Single-residue mutations of an antibody Fv against a cyanobacterial helix-turn-helix regulator

The target was a helix-turn-helix transcriptional regulator from Cyanophyceae, a member of a broad class of proteins that typically control genes by binding DNA. The sequence modelled may be a single domain of it.

Target sequence: MVEIAKVINISPTYFASLFKRATGISPHQYVIKQRVERAKMLLSKTDLAIANIALELGFSSQSHLTQQFKRFTGMTPKQVRPSS

The binder was an antibody Fv, a heavy-chain variable domain paired with a light-chain variable domain. Heavy-chain residues carry the prefix H: and light-chain residues the prefix L:, while target residues are introduced as the target's. Numbering runs sequentially along each chain as shown, not by an antibody scheme.

Starting design: VH: QVQLQQPGAELVKPGASVKLSCKASGYTFTKYYLNWVKQRPGQGLEWIGNIDPSDDDTNYNEKFKRKATLTVDTSSSTAYMQLSSLTSDDSAVYYCVRLLGGEPGFSYWGQGTLVTVSA VL: DIVMTQAAPSVSVTPGESVSISCRSSKSLLSAHGDIQLYWFLQRPGQSPQLLIYRASNRASGVPDRFSGSGSGTAFTLRISRVEAEDVGVYYCLQRLESPKTFGAGTKLELK

The two are predicted to dock like this:
Amino acid sequence: MVEIAKVINISPTYFASLFKRATGISPHQYVIKQRVERAKMLLSKTDLAIANIALELGFSSQSHLTQQFKRFTGMTPKQVRPSS
Amino acid sequence: QVQLQQPGAELVKPGASVKLSCKASGYTFTKYYLNWVKQRPGQGLEWIGNIDPSDDDTNYNEKFKRKATLTVDTSSSTAYMQLSSLTSDDSAVYYCVRLLGGEPGFSYWGQGTLVTVSA
Amino acid sequence: DIVMTQAAPSVSVTPGESVSISCRSSKSLLSAHGDIQLYWFLQRPGQSPQLLIYRASNRASGVPDRFSGSGSGTAFTLRISRVEAEDVGVYYCLQRLESPKTFGAGTKLELK
């Protein structure tokens, strides 16, 4: 798979700087944000246990998912899913 | 194949307690919430509550919070609901349910346990 | 609690014809993520309920295409075309937006 930095022949560090200036967050934080968005979808569409959602989306733990989810949404996964 | 196995019937006396079982098979027990639903004879469905088998997180319908206690035994993949202080209003069929799955939406219901409260 | 109302306790239909079953909620069932948290179940005589429709309009696995769900906000409809004998039973709507989950009282489908 060809990365954008390799295609345009620039360093990964420089690409990260351009990305952050354009979007307001680092590429790493953008990936975490995308995982949180997928977690919202799974909370809405399924009765998957929250620990299993964390595992499937690549969070290191349910606590890690909860921390990041709260940071990006202002609420915990359990608060968003009272009807689970 | 997913199965939720429940005893067919329980006959109990007023004032007593009963502990209903639900043996899960065919999936990873800790992966999904398990729900309990009440159906009185000839009547509709009421959600009692659910439990997350991975951490024992429980959510109750307030109507049942003093009536029902949900637990699990992950070593045997079995869920339990204890009903306390039984009255004739508790005579019903009780289902354990994996109510919602992932895509494409599946729902798995036990066969139900008929609880009869009789003097 | 969100109240789910199925105004018709029963409907009668001639085999081969179509019928609609209505369900209303006391508040919008649209979640923050854009999902409508409305579900339809069928309970045939002597059986456990089975899922027919999830998130208002999606057929569950194995459900014939003559079953369709529609609606948004607070008003929802289950349509059954070309009704067959195996469609007899009680139809329930369920909301999953807020705890406690609540069912409608049910609508019994009978054949003429």
């Amino acid at each position: 798979m060809v990365e954008i930095a390799k295609v345009i022949n620039i360093s990964p560090t420089y690409f990260a700087s351009l990305f952050k200036r354009a979007t307001g967050i680092s590429p790493h934080q953008y990936v975490i944000k995308q995982r949180v968005e997928r977690a919202k979808m799974l909370l809405s569409k399924t009765d998957l246990a929250i620990a299993n959602i964390a595992l499937e989306l690549g969070f290191s733990s349910q606590s890690h998912l909860t921390q990041q989810f709260k940071r990006f949404t202002g609420m915990t996964p359990k608060q968003v899913r009272p009807s689970s | 194949q997913v199965q939720l196995q429940q005893p067919g019937a329980e006959l109990v006396k007023p004032g007593a307690s009963v502990k209903l079982s639900c043996k899960a098979s065919g999936y990873t027990f800790t992966k999904y919430y398990l729900n309990w639903v009440k159906q009185r004879p000839g009547q509709g469905l009421e959600w009692i509550g659910n439990i997350d088998p991975s951490d024992d997180d429980t959510n109750y319908n307030e109507k049942f919070k003093r009536k029902a206690t949900l637990t699990v035994d992950t070593s045997s993949s079995t869920a339990y609901m204890q009903l306390s202080s039984l009255t004739s209003d508790d005579s019903a069929v009780y289902y354990c349910v994996r109510l919602l799955g992932g895509e494409p939406g599946f729902s798995y219901w036990g066969q139900g346990t008929l609880v009869t409260v009789s003097a | 609690d969100i109240v789910m109302t199925q105004a018709a306790p029963s409907v009668s239909v001639t085999p081969g014809e179509s019928v609609s079953i209505s369900c209303r909620s006391s508040k919008s069932l649209l979640s923050a993520h854009g999902d409508i948290q409305l579900y339809w179940f069928l309970q045939r005589p002597g059986q456990s309920p089975q899922l027919l429709i999830y998130r208002a309009s999606n057929r569950a696995s194995g459900v014939p295409d003559r079953f369709s769900g529609s609606g948004s906000g607070t008003a929802f409809t289950l349509r059954i075309s070309r009704v067959e004998a195996e469609d007899v039973g009680v139809y329930y709507c369920l909301q999953r937006l807020e705890s406690p989950k609540t069912f409608g009282a049910g609508t019994k489908l009978e054949l003429k």

The site combined helical residues, among them the target's Lys40, Ser44, Lys45, Asn52, Glu56, Gln62 and Lys78, with loop residues including Asp47, Leu48, Ala49, Arg81, Pro82, Ser83 and Ser84. It was therefore polar and of mixed charge, with basic lysines and an arginine close to the acidic Asp47 and Glu56. In the starting model, the first heavy-chain CDR lay along the target's Asp47 to Asn52, the second reached Lys78, and the light chain covered Lys40 to Thr46 and the C-terminal serines.

Structures and binding changes alike were computed by a model, and none was measured in an experiment. Each mutant carried one mutation and was compared with the baseline, the best design up to that point. The starting design was the first baseline.

1. In our computational screen, H:p.Asp52Lys was predicted to weaken binding, by a clear margin. H:Asp52 sits in the second heavy-chain CDR, where it rested against the target's Ala49. The replacement lysine could not be placed with confidence, so no contact can be assigned to it. The mutation swapped an acid for a longer base, and that change in size and charge probably suited the spot beside a small alanine poorly. The baseline kept H:Asp52.

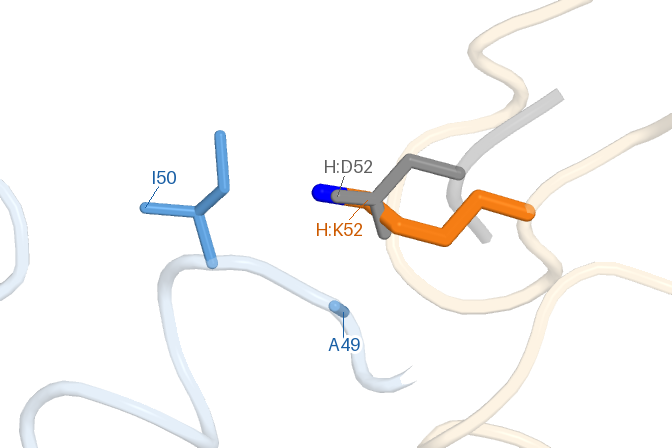
Close-up of H:p.Asp52Lys, with the old side chain in gray, the new one in orange and the target's Ala49 and Ile50 in blue. Here and below, any dashes link polar atoms that lie close in one sampled model; the text goes by what most predictions agree on, which may be fewer bonds.

2. With the starting design as the baseline, H:p.Tyr33Leu raised predicted affinity for the target by a large margin. H:Tyr33, in the first heavy-chain CDR, shared a backbone-to-backbone hydrogen bond with the target's Asp47 and lay against Asp47, Leu48, Ala49 and Ser84. H:Leu33 kept the backbone bond and the contact with Asp47, gave up the other three neighbors, and touched the target's Arg81 instead. The gain did not come from a longer list of contacts. A smaller, non-aromatic side chain may simply have fitted this spot better. H:Leu33 was carried forward into the baseline.

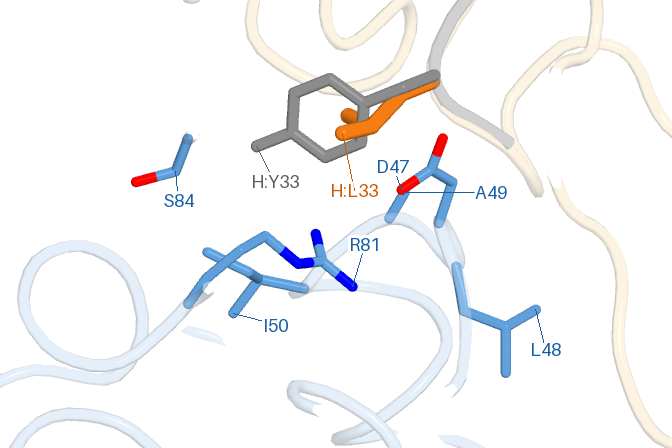
Close-up of H:p.Tyr33Leu, with the target's Asp47, Leu48, Ala49, Ile50, Arg81 and Ser84.

3. H:p.Leu99His in the binder was expected to lower affinity for the target, by a clear margin. H:Leu99 lies in the third heavy-chain CDR and only grazed the target's Asp47, as did the histidine that replaced it. The differences appeared elsewhere. Salt bridges from H:Lys31 to the target's Glu56 and from H:Asp57 to its Lys78 were lost, along with the packing of H:Leu100 against Asp47. In their place came a salt bridge from H:Asp55 to Lys78, a hydrogen bond from the backbone of H:Leu100 to Asp47, and a backbone-to-backbone bond between H:Glu103 and the target's Lys45. With losses and gains so mixed, the contacts do not settle why the prediction fell. The baseline kept H:Leu99.

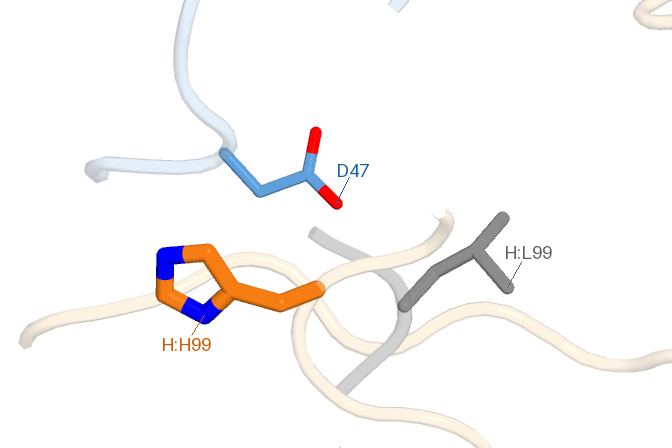
Close-up of H:p.Leu99His, with the target's Asp47.

4. In our computational screen, H:p.Lys31Arg was predicted to weaken binding, again clearly. H:Lys31, in the first heavy-chain CDR, lay against the target's Leu48 and Asn52, formed a salt bridge with Glu56, and shared a backbone-to-backbone hydrogen bond with Ala49. H:Arg31 kept the Ala49 bond and the contact with Asn52 but lost Leu48 and the salt bridge. Nearby, H:Leu33 moved from the target's Arg81 to its Ser84, and the side chain of H:Asn50 gained a hydrogen bond to the backbone of Ser84. Both residues are positively charged, so charge alone did not preserve the contacts. The bulkier arginine head group may have been harder to accommodate. The baseline kept H:Lys31.

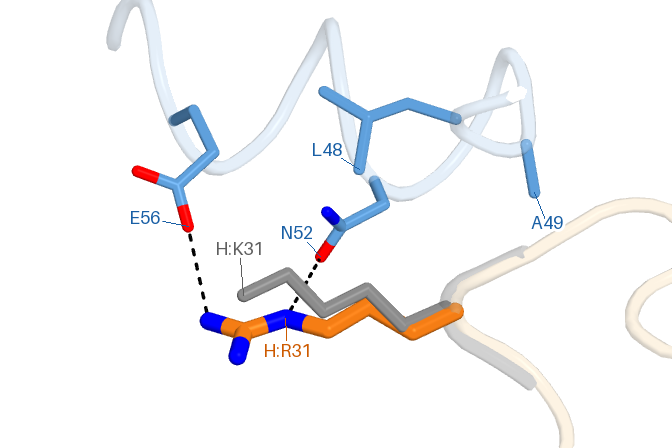
Close-up of H:p.Lys31Arg, with the target's Leu48, Ala49, Asn52 and Glu56.

5. With the H:Leu33 design as the baseline, H:p.Ser54Gly raised predicted affinity for the target, by a clear margin. H:Ser54 sits in the second heavy-chain CDR and came only marginally close to the target's Ala49, Ala51 and Gln62. H:Gly54, which has no side chain beyond a hydrogen, held no steady contact at all. The contacts therefore do not explain the gain, although the serine evidently had little to lose. H:Gly54 joined H:Leu33 in the baseline.

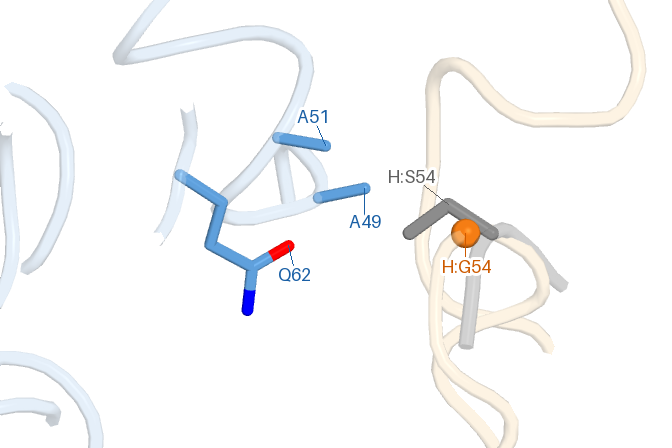
Close-up of H:p.Ser54Gly, with the target's Ala49, Ala51 and Gln62.

6. H:p.Leu100Lys in the binder was expected to lower affinity for the target, by a large margin. H:Leu100, in the third heavy-chain CDR, packed against the target's Asp47. The model could not settle on a position for H:Lys100. A positive charge near an aspartate might look attractive on paper, but the result suggests that a nonpolar side chain mattered more here than an opposite charge. The baseline kept H:Leu100.

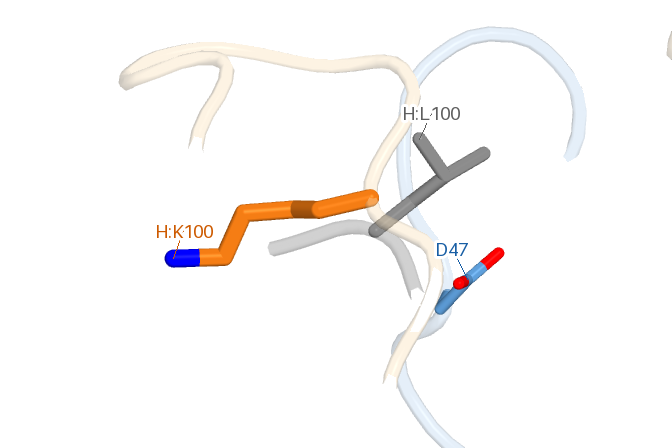
Close-up of H:p.Leu100Lys, with the target's Asp47.

7. In our computational screen, L:p.Gln37Ser was predicted to weaken binding, by a large margin. L:Gln37, in the first light-chain CDR, made hydrogen bonds to both the backbone and the side chain of the target's Ser44 and rested against Pro82. L:Ser37 made no steady contact with the target. The salt bridge between L:Asp35 and the target's Lys45 also disappeared, as did a hydrogen bond from the side chain of L:Arg96 to the backbone of Leu43. New hydrogen bonds to Asp47, from H:Asn35 and from the backbone of H:Leu100, did not make up for this in the prediction. Serine is polar like glutamine but much shorter, and it was probably too short to reach. The baseline kept L:Gln37.

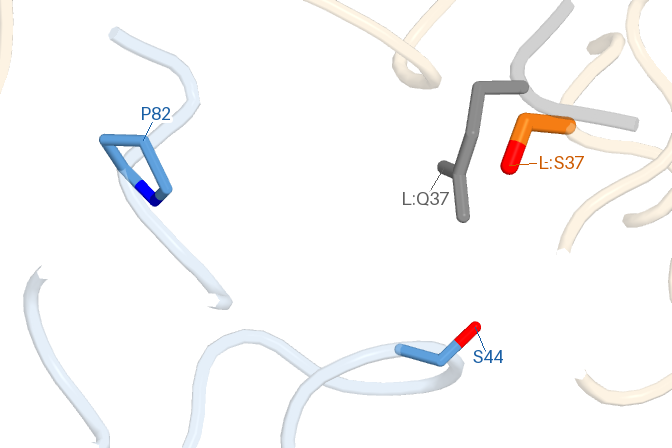
Close-up of L:p.Gln37Ser, with the target's Ser44 and Pro82.

8. With the H:Leu33 and H:Gly54 design as the baseline, H:p.Lys31Asn lowered predicted affinity for the target by a large margin. In this baseline H:Lys31 still lay against the target's Leu48 and Asn52 and kept its backbone bond with Ala49, but the salt bridge to Glu56 was no longer modelled. H:Asn31 kept the Ala49 bond and the contact with Asn52, and its backbone gained a hydrogen bond to Asn52. The contact with Leu48 was lost, as was a hydrogen bond between L:Gln37 and the target's Ser44. Asparagine is shorter than lysine and uncharged, which probably left it unable to cover Leu48. The baseline kept H:Lys31.

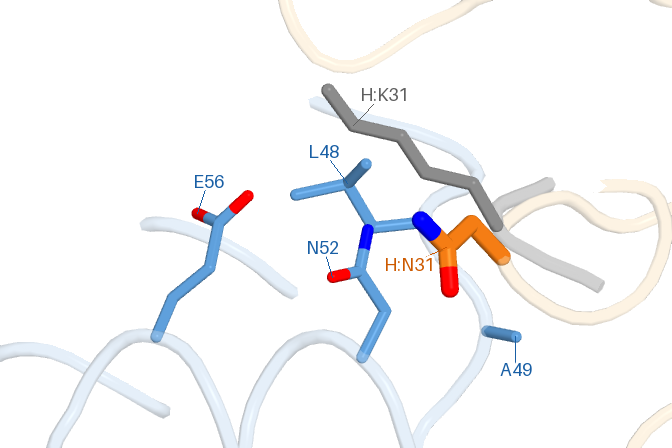
Close-up of H:p.Lys31Asn, with the target's Leu48, Ala49, Asn52 and Glu56.

9. L:p.Arg96Ser in the binder was expected to lower affinity for the target, by a large margin. L:Arg96, in the third light-chain CDR, used its side chain for hydrogen bonds to the backbone of the target's Leu43, Ser44 and Thr46 and for a salt bridge with Asp47, despite sitting near the like-charged Arg81. L:Ser96 had no reliable position in the model. Serine is short and uncharged, so it could not have replaced the salt bridge, and this is the likely reason for the drop. The baseline kept L:Arg96.

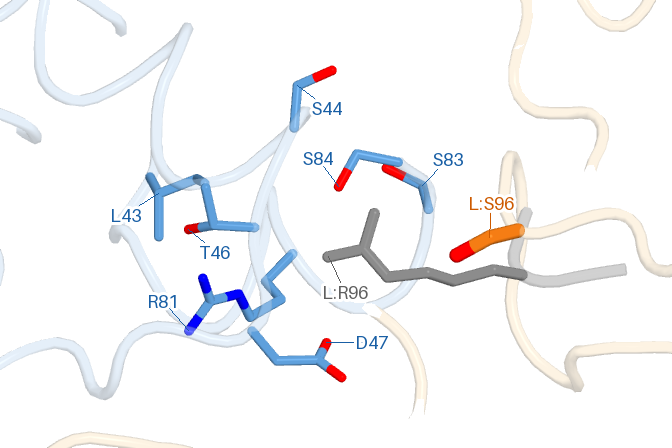
Close-up of L:p.Arg96Ser, with the target's Leu43, Ser44, Thr46, Asp47, Arg81, Ser83 and Ser84.

10. In our computational screen, H:p.Asp55Ile was predicted to weaken binding, by a large margin. H:Asp55, in the second heavy-chain CDR, formed a hydrogen bond with the target's Gln62. H:Ile55 came only slightly within reach of the same residue. An isoleucine side chain can neither hydrogen-bond nor carry a charge, so the loss of a polar partner for Gln62 plausibly accounts for the result. The baseline kept H:Asp55.

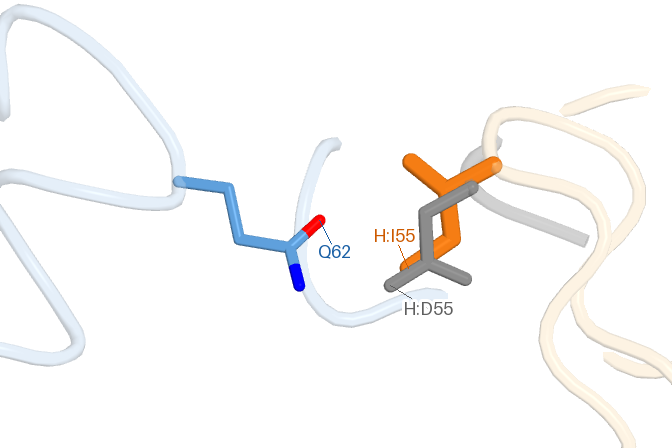
Close-up of H:p.Asp55Ile, with the target's Gln62.

11. With the same design still the baseline, H:p.Leu33Gly lowered predicted affinity for the target by a large margin. H:Leu33 packed against the target's Asp47 and Arg81 and shared the backbone bond with Asp47. H:Gly33 kept that bond but lost the packing, and a new contact between L:His33 and the target's Val80 did not offset the loss. The backbone bond was evidently not enough by itself, and the missing side chain is the probable cause. The baseline kept H:Leu33.

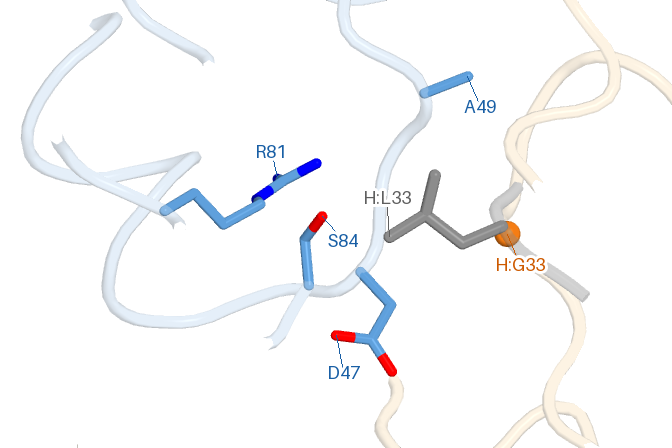
Close-up of H:p.Leu33Gly, with the target's Asp47, Ala49, Arg81 and Ser84.

12. L:p.Arg55Glu in the binder was expected to lower affinity for the target, by a clear margin. L:Arg55, in the second light-chain CDR, packed against the target's Lys45 and hydrogen-bonded to its backbone, even though the two like charges sat close together. L:Glu55 formed a salt bridge with Lys45 instead. The backbone of H:Leu100 also gained a hydrogen bond to Asp47, while L:Asp35 lost its packing against Lys45 and L:Gln37 its contact with Pro82. The better charge match did not carry the prediction, perhaps because the shorter glutamate could not replace the arginine's other contacts. The baseline kept L:Arg55.

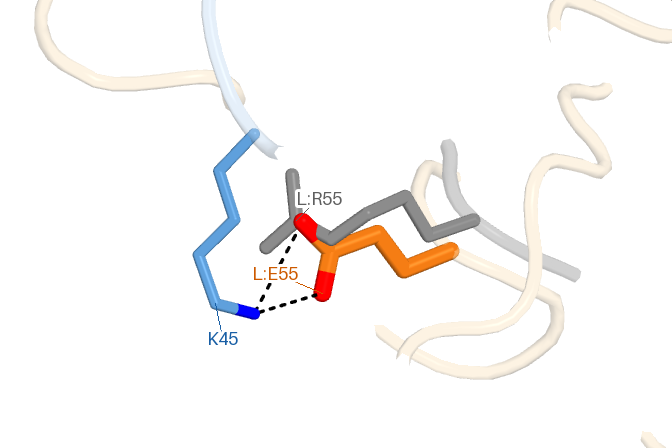
Close-up of L:p.Arg55Glu, with the target's Lys45.

13. In our computational screen, H:p.Gly105Ser was predicted to strengthen binding, by a clear margin. H:Gly105 lies in the third heavy-chain CDR and had no steady contact with the target, and neither did the serine. The one difference in contacts was a new backbone-to-backbone hydrogen bond between H:Gly101, in the same loop, and the target's Asp47. An indirect effect through the loop is possible, but the contacts do not establish one. H:Ser105 was added to H:Leu33 and H:Gly54 in the baseline.

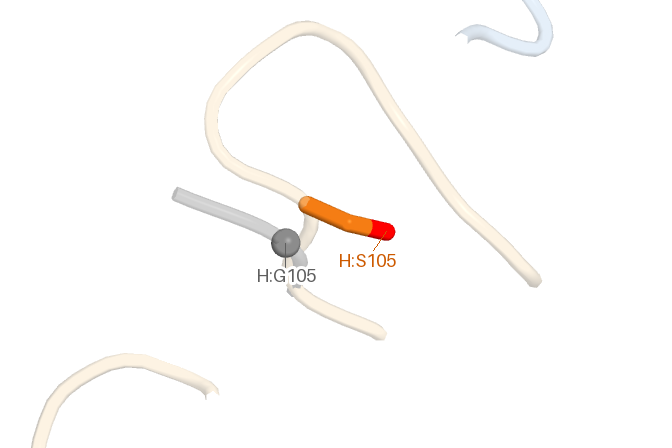
Close-up of H:p.Gly105Ser, where no target residue is close enough to be drawn.

14. With this triple mutant as the baseline, H:p.Leu33Arg lowered predicted affinity for the target by a large margin. H:Leu33 still packed against the target's Asp47 and Arg81 and kept its backbone bond with Asp47. H:Arg33 could not be positioned with any confidence. Asp47 might have welcomed a positive charge, but the neighboring Arg81 would be expected to repel one, which may have contributed. The baseline kept H:Leu33.

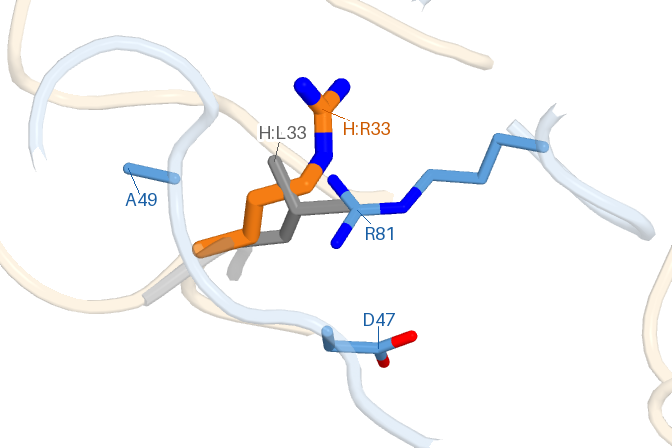
Close-up of H:p.Leu33Arg, with the target's Asp47, Ala49 and Arg81.

15. H:p.Leu100Phe in the binder was expected to lower affinity for the target, by a clear margin. H:Leu100 packed against the target's Asp47. H:Phe100 did the same, reached Thr46 as well, and formed a backbone-to-backbone hydrogen bond with Asp47, while H:Asn35 also gained a hydrogen bond to Asp47. Against this, the bond between H:Gly101 and Asp47 was lost, together with a backbone-to-backbone bond between L:Leu97 and the target's Ser83 and the contact of L:Ser99 with Ser83. The larger aromatic ring may have been accommodated only at the expense of these neighbors. The baseline kept H:Leu100.

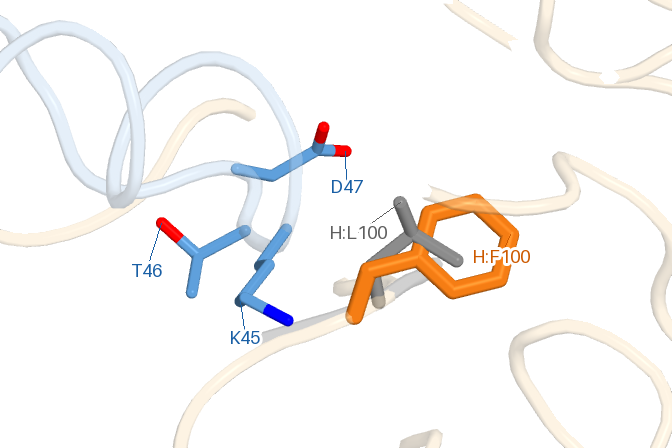
Close-up of H:p.Leu100Phe, with the target's Lys45, Thr46 and Asp47.

The best design overall was the triple mutant with H:p.Tyr33Leu, H:p.Ser54Gly and H:p.Gly105Ser. Its predicted binding was far better than that of the starting design, and its interface was modelled with confidence.

Final design: VH: QVQLQQPGAELVKPGASVKLSCKASGYTFTKYLLNWVKQRPGQGLEWIGNIDPGDDDTNYNEKFKRKATLTVDTSSSTAYMQLSSLTSDDSAVYYCVRLLGGEPSFSYWGQGTLVTVSA VL: DIVMTQAAPSVSVTPGESVSISCRSSKSLLSAHGDIQLYWFLQRPGQSPQLLIYRASNRASGVPDRFSGSGSGTAFTLRISRVEAEDVGVYYCLQRLESPKTFGAGTKLELK

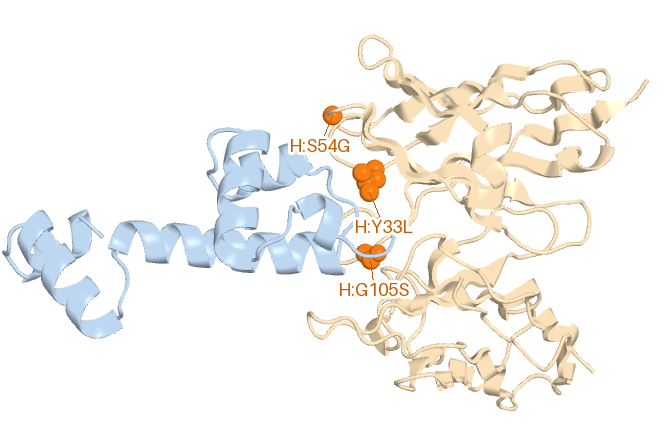
The whole final complex, with the target in pale blue, the binder in pale orange and the side chains that differ from the start as orange spheres.

Taken together, the predictions favored a binder that met this polar, mixed-charge site with specific side chains at a few positions. Around the target's Asp47, they favored leucine at H:33 and H:100. At H:33, tyrosine, glycine and arginine all ranked well below leucine, which points to a medium-sized nonpolar side chain. At H:100, both lysine and phenylalanine ranked lower, lysine by more.

The charged and polar positions were more particular than charge alone would suggest. Lysine was favored at H:31 over both arginine and asparagine. On the light chain, L:Arg96 linked Asp47 to the backbone of the adjoining segment, L:Gln37 had the length to reach Ser44, and L:Arg55 was favored over glutamate despite facing Lys45. Aspartate was favored at H:55, where the final model paired it with both Gln62 and Lys78, and at H:52 beside Ala49.

The predictions also favored glycine at H:54 and serine at H:105, and leucine over histidine at H:99, but the contacts do not explain these preferences, so they are weaker guides to other designs. The changes to avoid, on this evidence, are those that shorten a side chain making hydrogen bonds, put a positive charge at H:33, H:52 or H:100, or assume that matching charges will make up for lost packing and hydrogen bonds.